Q: What is the target, and where does the binder sit on it?

A: It is an MbcA/ParS/Xre antitoxin family protein from Tahibacter. The binder, an antibody Fv, is modelled against several of its helices and their adjoining loops. Every structure and effect described here comes from a prediction model's assessment of the interface, not from measurement.

Q: These are the sequences.

Target: MSAPPHQSNSAVLADLARQARTARGELQAAQEAFARRALTLYESLRIIDDSLVQLATHVLGNSVIASTWLCSRNHHLSQRTPLEVLMVGDREAVVNELMRLEHGVY

Starting antibody: VH: EVQLVQSGAEVKKPGSSVKVSCKASGYDIEDLIIHWVRQAPGQSLEWIGYIFHPIDLTDYNQKFKNRATLTVDNPTNTAYMELSSLRSEDTAFYYCVNMRSGIAYWGQGTLVTVSS VL: DIQLTQSPSTLSASVGDRVTITCRASESITEGGTNFLTWFQQKPGKAPKLLMYAASKLQSGVPSRFSGSGSGTEFTLTISSLQPDDFATYYCQQSDNFPFSFGQGTKVEVK

Here is the predicted structure of the unmutated complex.
Amino acid sequence: MSAPPHQSNSAVLADLARQARTARGELQAAQEAFARRALTLYESLRIIDDSLVQLATHVLGNSVIASTWLCSRNHHLSQRTPLEVLMVGDREAVVNELMRLEHGVY
Amino acid sequence: EVQLVQSGAEVKKPGSSVKVSCKASGYDIEDLIIHWVRQAPGQSLEWIGYIFHPIDLTDYNQKFKNRATLTVDNPTNTAYMELSSLRSEDTAFYYCVNMRSGIAYWGQGTLVTVSS
Amino acid sequence: DIQLTQSPSTLSASVGDRVTITCRASESITEGGTNFLTWFQQKPGKAPKLLMYAASKLQSGVPSRFSGSGSGTEFTLTISSLQPDDFATYYCQQSDNFPFSFGQGTKVEVK
């Protein structure tokens, strides 16, 4: 395959840069939507299990971080989210992970 | 305790970029929530953003969103803050800090001076 | 965004004085009964040091002459009997929502 002309190569790189900017924008929008939904779920969980919500907020610093953590896959939970673990009844596993994070500083 | 050791002072020209490193010792950096904060000489503190790498969570102060990039390199246990399109107003001490409820372990700070 | 305003900006005091610094938030930073306000102490050439968190909880190793109070939008840091080591700049910081923000600082200096 012959190399594309210089002008054609420049046009291809410009288009790739535009696609990358679009992809970053889409990722940001998805992350924002995810954060909003996580907070809504977190407030619902507060009604059901206020003590767990208080612990997670304390350990992680605020409700924005804590709600996102609750809804994110976790290596120590076999790539399940803490919310999924709670739904199958294993609250102790979620509490243990929060306690591990709290004690992760000497 | 966790210690955060930052890279040395930098002198940069306007329009260039800087990348400040923050090496953690005592704990795995993936167990930390690393915030970046700056302080212009004689001024108050200003929050740049944070990274919690294990869940790929980052967020930025809108002021820096198009110029700042926070990353982590697990093999070296090091967090990085890159700030592009530097201006004289970016002259400041830059800090990494492991910050949570009741916890704030600060790096020693990195002076970045932007001048022509 | 949540703005924090400290008063006074500068405070001249003598050893033994009772010192009170205030921090006002532009909106409530109390959520679920928790105050997301932290106080830092900073001396020249050094990184800030955590003094108090959750408005009123004293950090380990910080002298008991430091106390904090308040909720909602109004918070105070009190030093009951100022010591030579306490001449420094004090910052309040909120972590209730992003972006995190700091007060402009209160410099406590020798009278």

How are residues identified?

A: Numbering is sequential along each chain, with no antibody scheme. HC and LC mark the antibody's heavy and light chains, and unmarked residues belong to the target. Each mutant is made from the baseline, the best design so far, and compared with it.

Q: What does HC Ser101Arg + LC Ser95Ile do?

A: It underperforms in silico. In the baseline, HC Ser101 rests against and hydrogen-bonds to His58, while the LC Ser95 backbone bonds to Asn62. The mutant cannot be placed reliably. Larger side chains may crowd these spots, but neither swap is isolated.

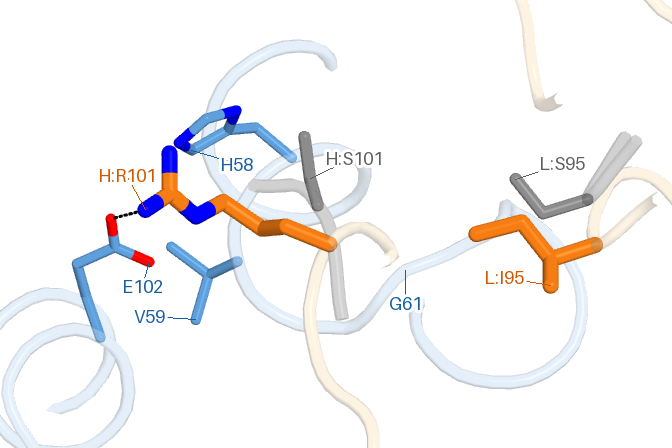
HC Ser101Arg + LC Ser95Ile near target His58, Val59 and Glu102, with old side chains gray, new ones orange and target residues blue. Throughout, dashed lines are the polar contacts of just the one model drawn; only those that persist from model to model count as bonds in the text.

Q: And HC Phe52Leu + HC Ile55Leu + LC Asn97Val?

A: This mutant underperforms badly, and its position on the target is uncertain. Beforehand, HC Phe52 meets Leu101, HC Ile55 lies against Trp69 and Ser72, and LC Asn97 grazes Val64. Both HC swaps stay hydrophobic, so shape may matter there, though the LC swap could contribute.

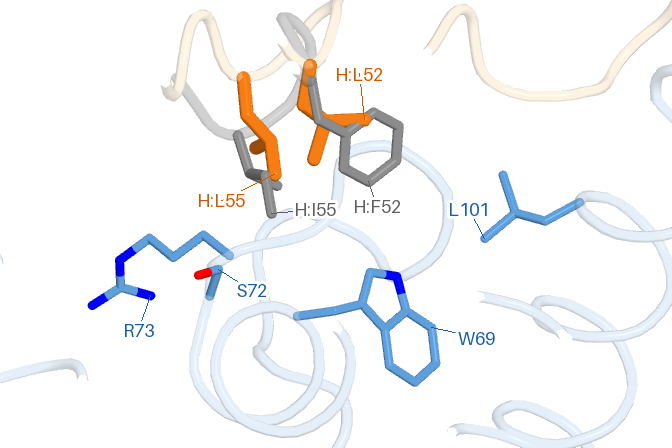
HC Phe52Leu + HC Ile55Leu, overlaid on the earlier pose, near target Trp69, Ser72 and Leu101.

Q: How about HC Tyr27Leu + HC Ser101Thr + LC Asp96Leu?

A: It outperforms in silico and becomes the baseline. HC Leu27 keeps contact with Gly104 and Val105 but gives up Tyr106 and the tyrosine's hydrogen bonds to the target backbone. HC Val2 also leaves Val105. HC Thr101 sits against His58 and bonds to its backbone, while LC Leu96 brushes Val64 as well as Asn62. These contacts do not readily explain the gain.

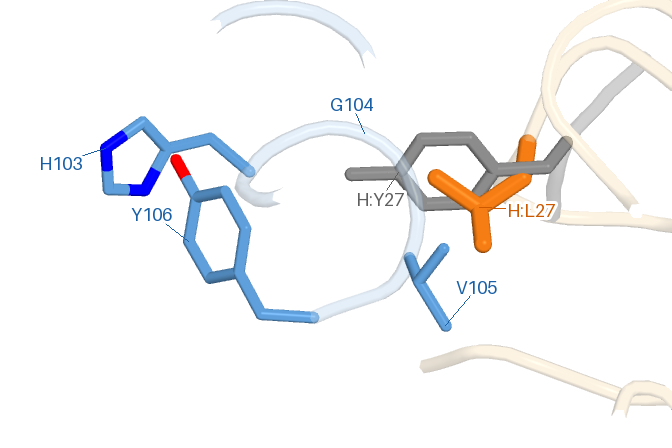
HC Tyr27Leu beside target Gly104, Val105 and Tyr106.

Q: What comes of HC Leu32Pro + HC Phe52Lys?

A: It underperforms by a wide margin, with no dependable complex predicted. HC Leu32 only skims Val105, but HC Phe52 nestles among Leu60, Trp69 and Leu101. A charged lysine probably suits that hydrophobic patch poorly, and proline could distort its loop.

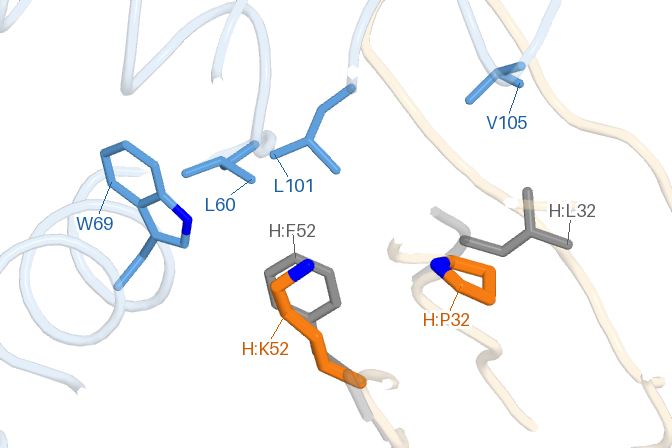
HC Leu32Pro + HC Phe52Lys, overlaid on the earlier pose, near target Leu60, Trp69, Leu101 and Val105.

Q: And LC Phe98Gln + LC Phe100Ile?

A: That pair also underperforms heavily, leaving the binding mode unresolved. In the baseline, LC Phe98 covers Val64 and Ile65, and LC Phe100 lightly meets Asn62. Both rings go at once, so the loss cannot be assigned to either.

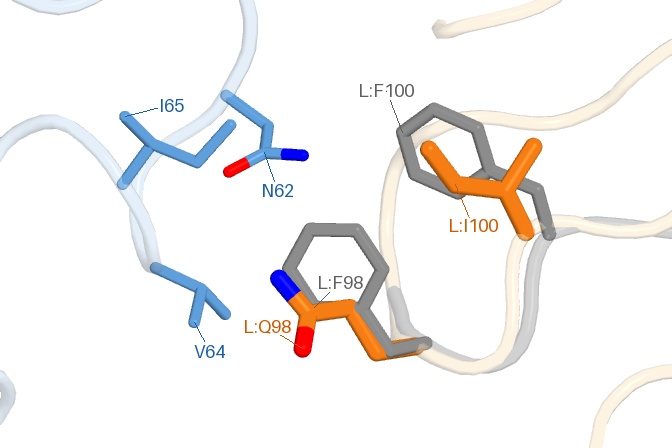
LC Phe98Gln + LC Phe100Ile near target Asn62, Val64 and Ile65.

Q: How does HC Leu27Arg + HC Phe52Tyr + LC Ser95Ala fare?

A: It underperforms. HC Arg27 trades packing against Gly104 and Val105 for glancing contacts. HC Tyr52 retains Leu101 but loses Leu60 and Trp69, perhaps because its hydroxyl fits poorly among them. LC Ala95 keeps the backbone bond to Asn62. A new salt bridge from HC Arg100 to Glu102 and a backbone bond from LC Leu96 to Asn62 do not make up the difference.

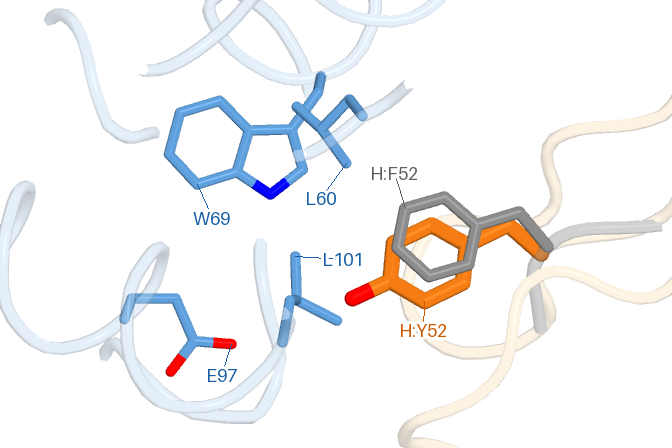
HC Phe52Tyr among target Leu60, Trp69 and Leu101.

Q: What about HC Pro54Met + LC Ser95Val?

A: This one outperforms, and both swaps carry forward. Where the proline hardly reaches Arg73 and His75, HC Met54 lies against Asn74 and Leu101 and bonds to His75 through its backbone. Leu101 gains contact with HC Asp31 and loses HC Phe52. LC Val95 preserves the backbone bond to Asn62. Methionine's reach and freer backbone are plausible causes, though the swaps come together.

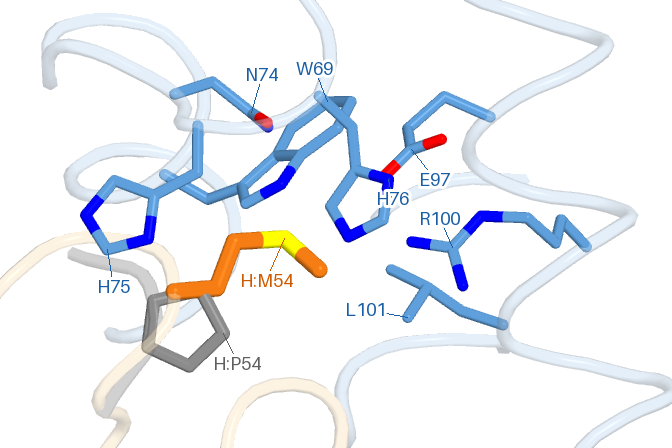
HC Pro54Met near target Asn74, His75 and Leu101.

Q: What happens with HC Asp31His + HC Ile55Leu + HC Leu57Ile?

A: The mutant underperforms severely. HC Asp31 forms a salt bridge with target Arg100 and touches Leu101, whereas the histidine meets Tyr106 instead. HC Leu55 keeps Trp69 but drops Ser72, and HC Ile57 still contacts Thr68. The antibody shifts, parting HC Ile33 from Leu60 and HC Phe52 from Trp69, so the lost charge pair may be only part of the cause.

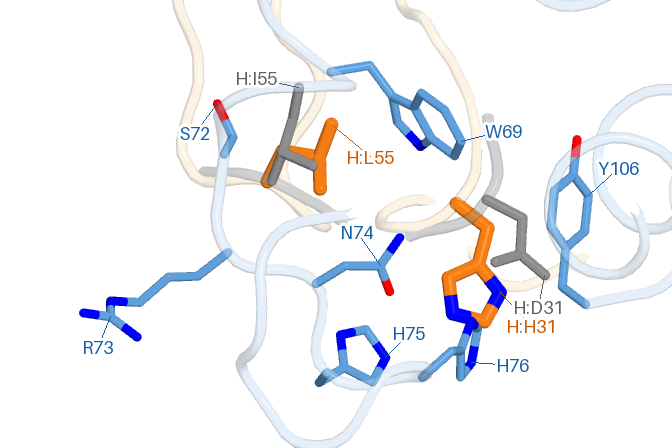
HC Asp31His + HC Ile55Leu near target Trp69, Ser72 and Tyr106.

Q: And HC Arg100Ile + HC Tyr105Val?

A: In silico, it greatly underperforms. HC Arg100 hydrogen-bonds to the backbone of Val59, Leu101 and Glu102, pairs with the Glu102 charge and lies along Val105. An isoleucine side chain cannot make those polar contacts and merely grazes Val59 and Leu101. HC Val105 also loses the tyrosine's contact with Tyr106.

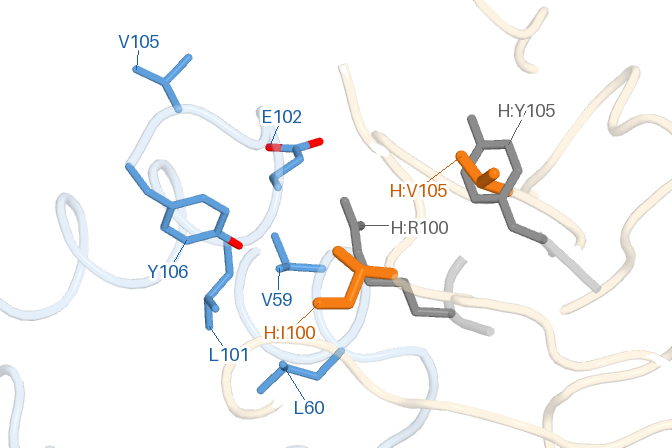
HC Arg100Ile + HC Tyr105Val near target Val59, Glu102 and Tyr106.

Q: What is the result of HC Ile55Leu + LC Glu31Arg + LC Leu96Ala?

A: It underperforms sharply. LC Arg31 loses the glutamate's hydrogen bond to Ser63, and LC Ala96 loses a backbone bond to Asn62. As in the earlier mutant containing HC Leu55, that residue misses Ser72 and HC Phe52 leaves Trp69. The repetition suggests that isoleucine's branching helps organize this patch.

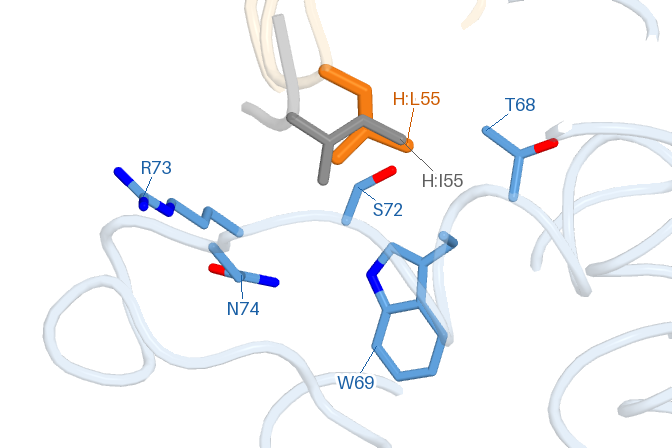
HC Ile55Leu beside target Thr68, Trp69 and Ser72.

Q: How about HC Ile103Val + LC Leu96Gly?

A: The pair underperforms. The shorter HC Val103 no longer holds Val105, and LC Gly96 only brushes Asn62, without the backbone bond. Reduced packing or a floppier loop could be responsible.

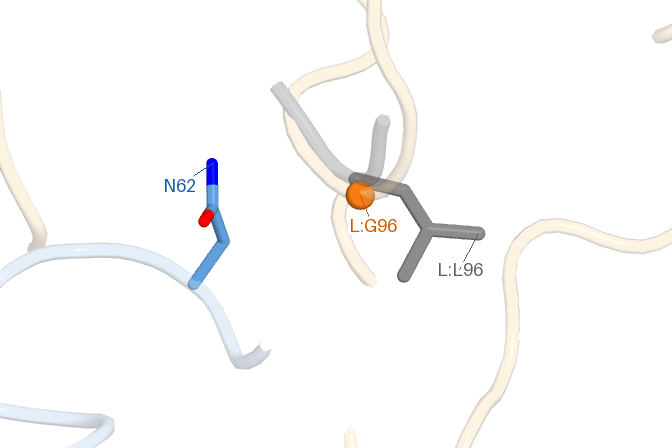
LC Leu96Gly beside target Asn62.

Q: What does HC Leu27Tyr do alone?

A: Restoring the tyrosine outperforms in silico and sets a new baseline. The contacts do not show why, since leucine touches Gly104 and Val105 and tyrosine only Gly104. The earlier gain that included HC Tyr27Leu may therefore have come from its companion swaps.

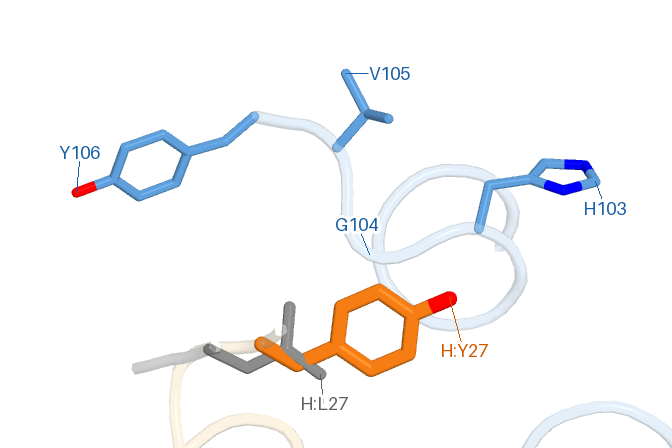
HC Leu27Tyr beside target Gly104, Val105 and Tyr106.

Q: And HC Met54Phe + HC Thr101Ser + LC Ile29Val?

A: It underperforms by a long way. HC Phe54 settles against Asn74 and His75 in place of methionine's Leu101 contact. HC Ser101 stays on His58 without bonding to its backbone. LC position 29 has no stable contact either way. The antibody shifts, possibly to accommodate the rigid ring, and hydrogen bonds from HC Glu30 to His75 and LC Glu31 to Ser63 disappear.

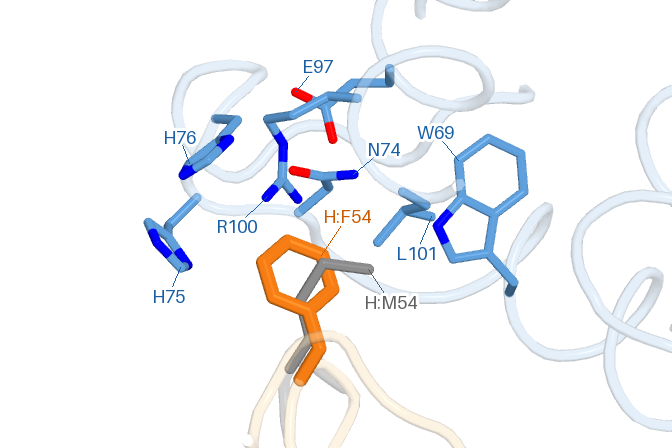
HC Met54Phe near target Asn74, His75 and Leu101.

Q: What about HC Ile33Tyr + HC Tyr50Phe + HC Arg100Glu?

A: This mutant underperforms drastically and has no trustworthy placement. In the baseline, HC Ile33 contacts Leu60 and Ile65, HC Tyr50 contacts Ile65, and HC Arg100 bonds to the Glu102 backbone. Glutamate might repel Glu102, and the new tyrosine might be too bulky.

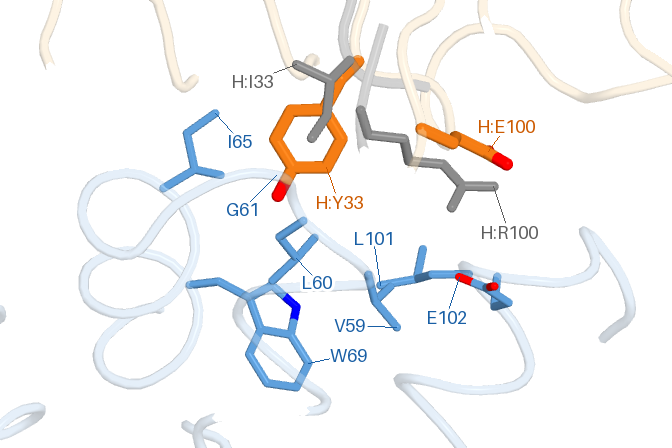
HC Ile33Tyr + HC Arg100Glu, overlaid on the earlier pose, near target Leu60, Ile65 and Glu102.

Q: How does LC Phe98Gly fare?

A: It performs about level with the baseline and is not kept. The ring's contacts with Val64 and Ile65 vanish, while HC Leu57 picks up Ile65, perhaps compensating. The large loss with LC Phe98Gln + LC Phe100Ile may thus reflect the glutamine itself or the second swap more than the absence of this ring.

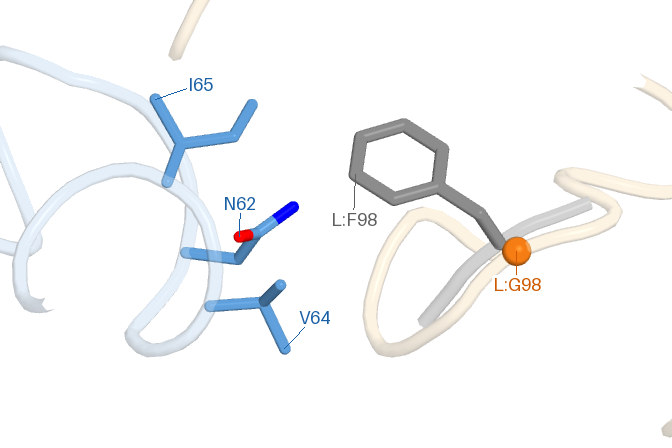
LC Phe98Gly near target Asn62, Val64 and Ile65.

Q: And LC Gly32Leu + LC Leu96Tyr?

A: Together they underperform. LC Leu32 turns a faint contact with Arg46 into packing, and LC Glu31 no longer sits near the like-charged Glu43. LC Tyr96 skims Asn62 but loses leucine's light touch on Val64. Much of this looks helpful, so the contacts leave the result unexplained.

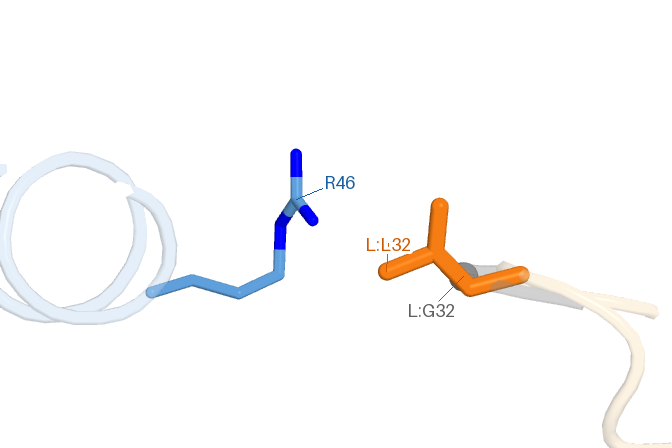
LC Gly32Leu beside target Arg46.

Q: What happens with HC Asp31Leu?

A: The single swap underperforms heavily in silico. Leucine keeps Leu101 and adds His76 but cannot form the salt bridge with target Arg100. HC Tyr27 gains Val105 and Tyr106, and HC Glu30 bonds to His76. A loss despite these additions suggests that the charge pair matters more than extra packing.

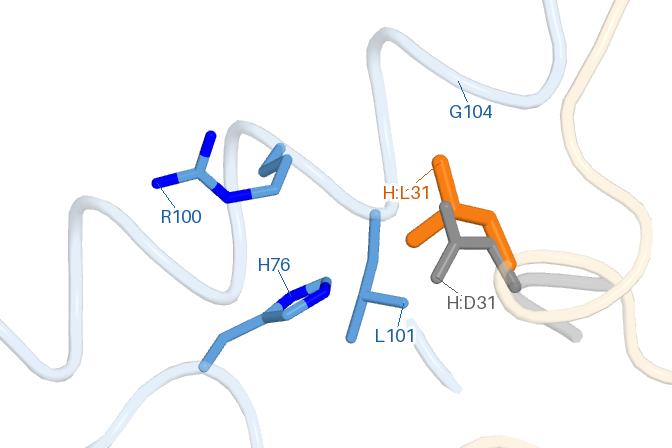
HC Asp31Leu near target His76, Arg100 and Leu101.

Q: How about HC Met99Gln + LC Val95Ser?

A: It roughly matches the baseline, which stays. Neither residue at HC position 99 steadily engages the target, and HC Tyr27 gains Tyr106. LC Ser95 bonds to Asn62 as valine does, through the backbone, which may explain the tolerance.

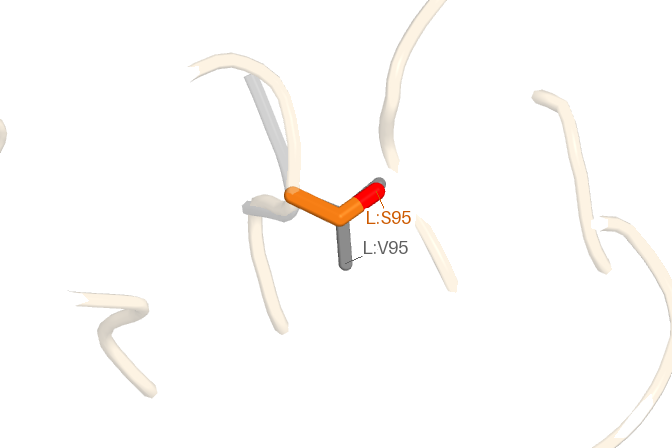
LC Val95Ser, with no target residue near enough to be drawn.

Q: Which design is best overall?

A: It is the starting antibody with HC Pro54Met + HC Ser101Thr + LC Ser95Val + LC Asp96Leu, with HC Tyr27 back in place. It far outperforms the start in silico, and its interface is predicted with confidence.

Final design: VH: EVQLVQSGAEVKKPGSSVKVSCKASGYDIEDLIIHWVRQAPGQSLEWIGYIFHMIDLTDYNQKFKNRATLTVDNPTNTAYMELSSLRSEDTAFYYCVNMRTGIAYWGQGTLVTVSS VL: DIQLTQSPSTLSASVGDRVTITCRASESITEGGTNFLTWFQQKPGKAPKLLMYAASKLQSGVPSRFSGSGSGTEFTLTISSLQPDDFATYYCQQVLNFPFSFGQGTKVEVK

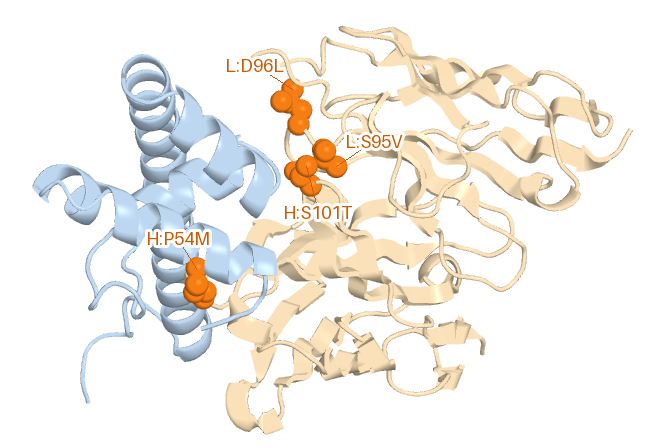
The final complex, with the target pale blue, the binder pale orange and side chains that differ from the start as orange spheres.

Q: What does this target want from a binder?

A: The predictions favor a fitted hydrophobic center. HC Ile33, HC Tyr50 and HC Phe52 together cover Leu60, Ile65 and Trp69, while HC Ile55 and HC Leu57 extend over Thr68 and Ser72, and flexible HC Met54 reaches Leu101.

Around that center, they favor an acid at HC position 31 facing target Arg100, and tyrosine over leucine at HC position 27, both supported by single swaps. Combined swaps give less direct support to HC Arg100 at Glu102, HC Thr101 at His58, LC Glu31 at Ser63 and leucine at LC position 96. LC position 95 bonds to Asn62 through its backbone and accepts serine or valine, while LC position 98 tolerates glycine.

The predictions disfavor removing the charges of HC Asp31 or HC Arg100, adding polarity at HC position 52, and assuming that similar residues are interchangeable. Every mutant containing HC Ile55Leu underperforms badly, though always alongside other swaps. Extra contacts alone do not ensure stronger predicted binding.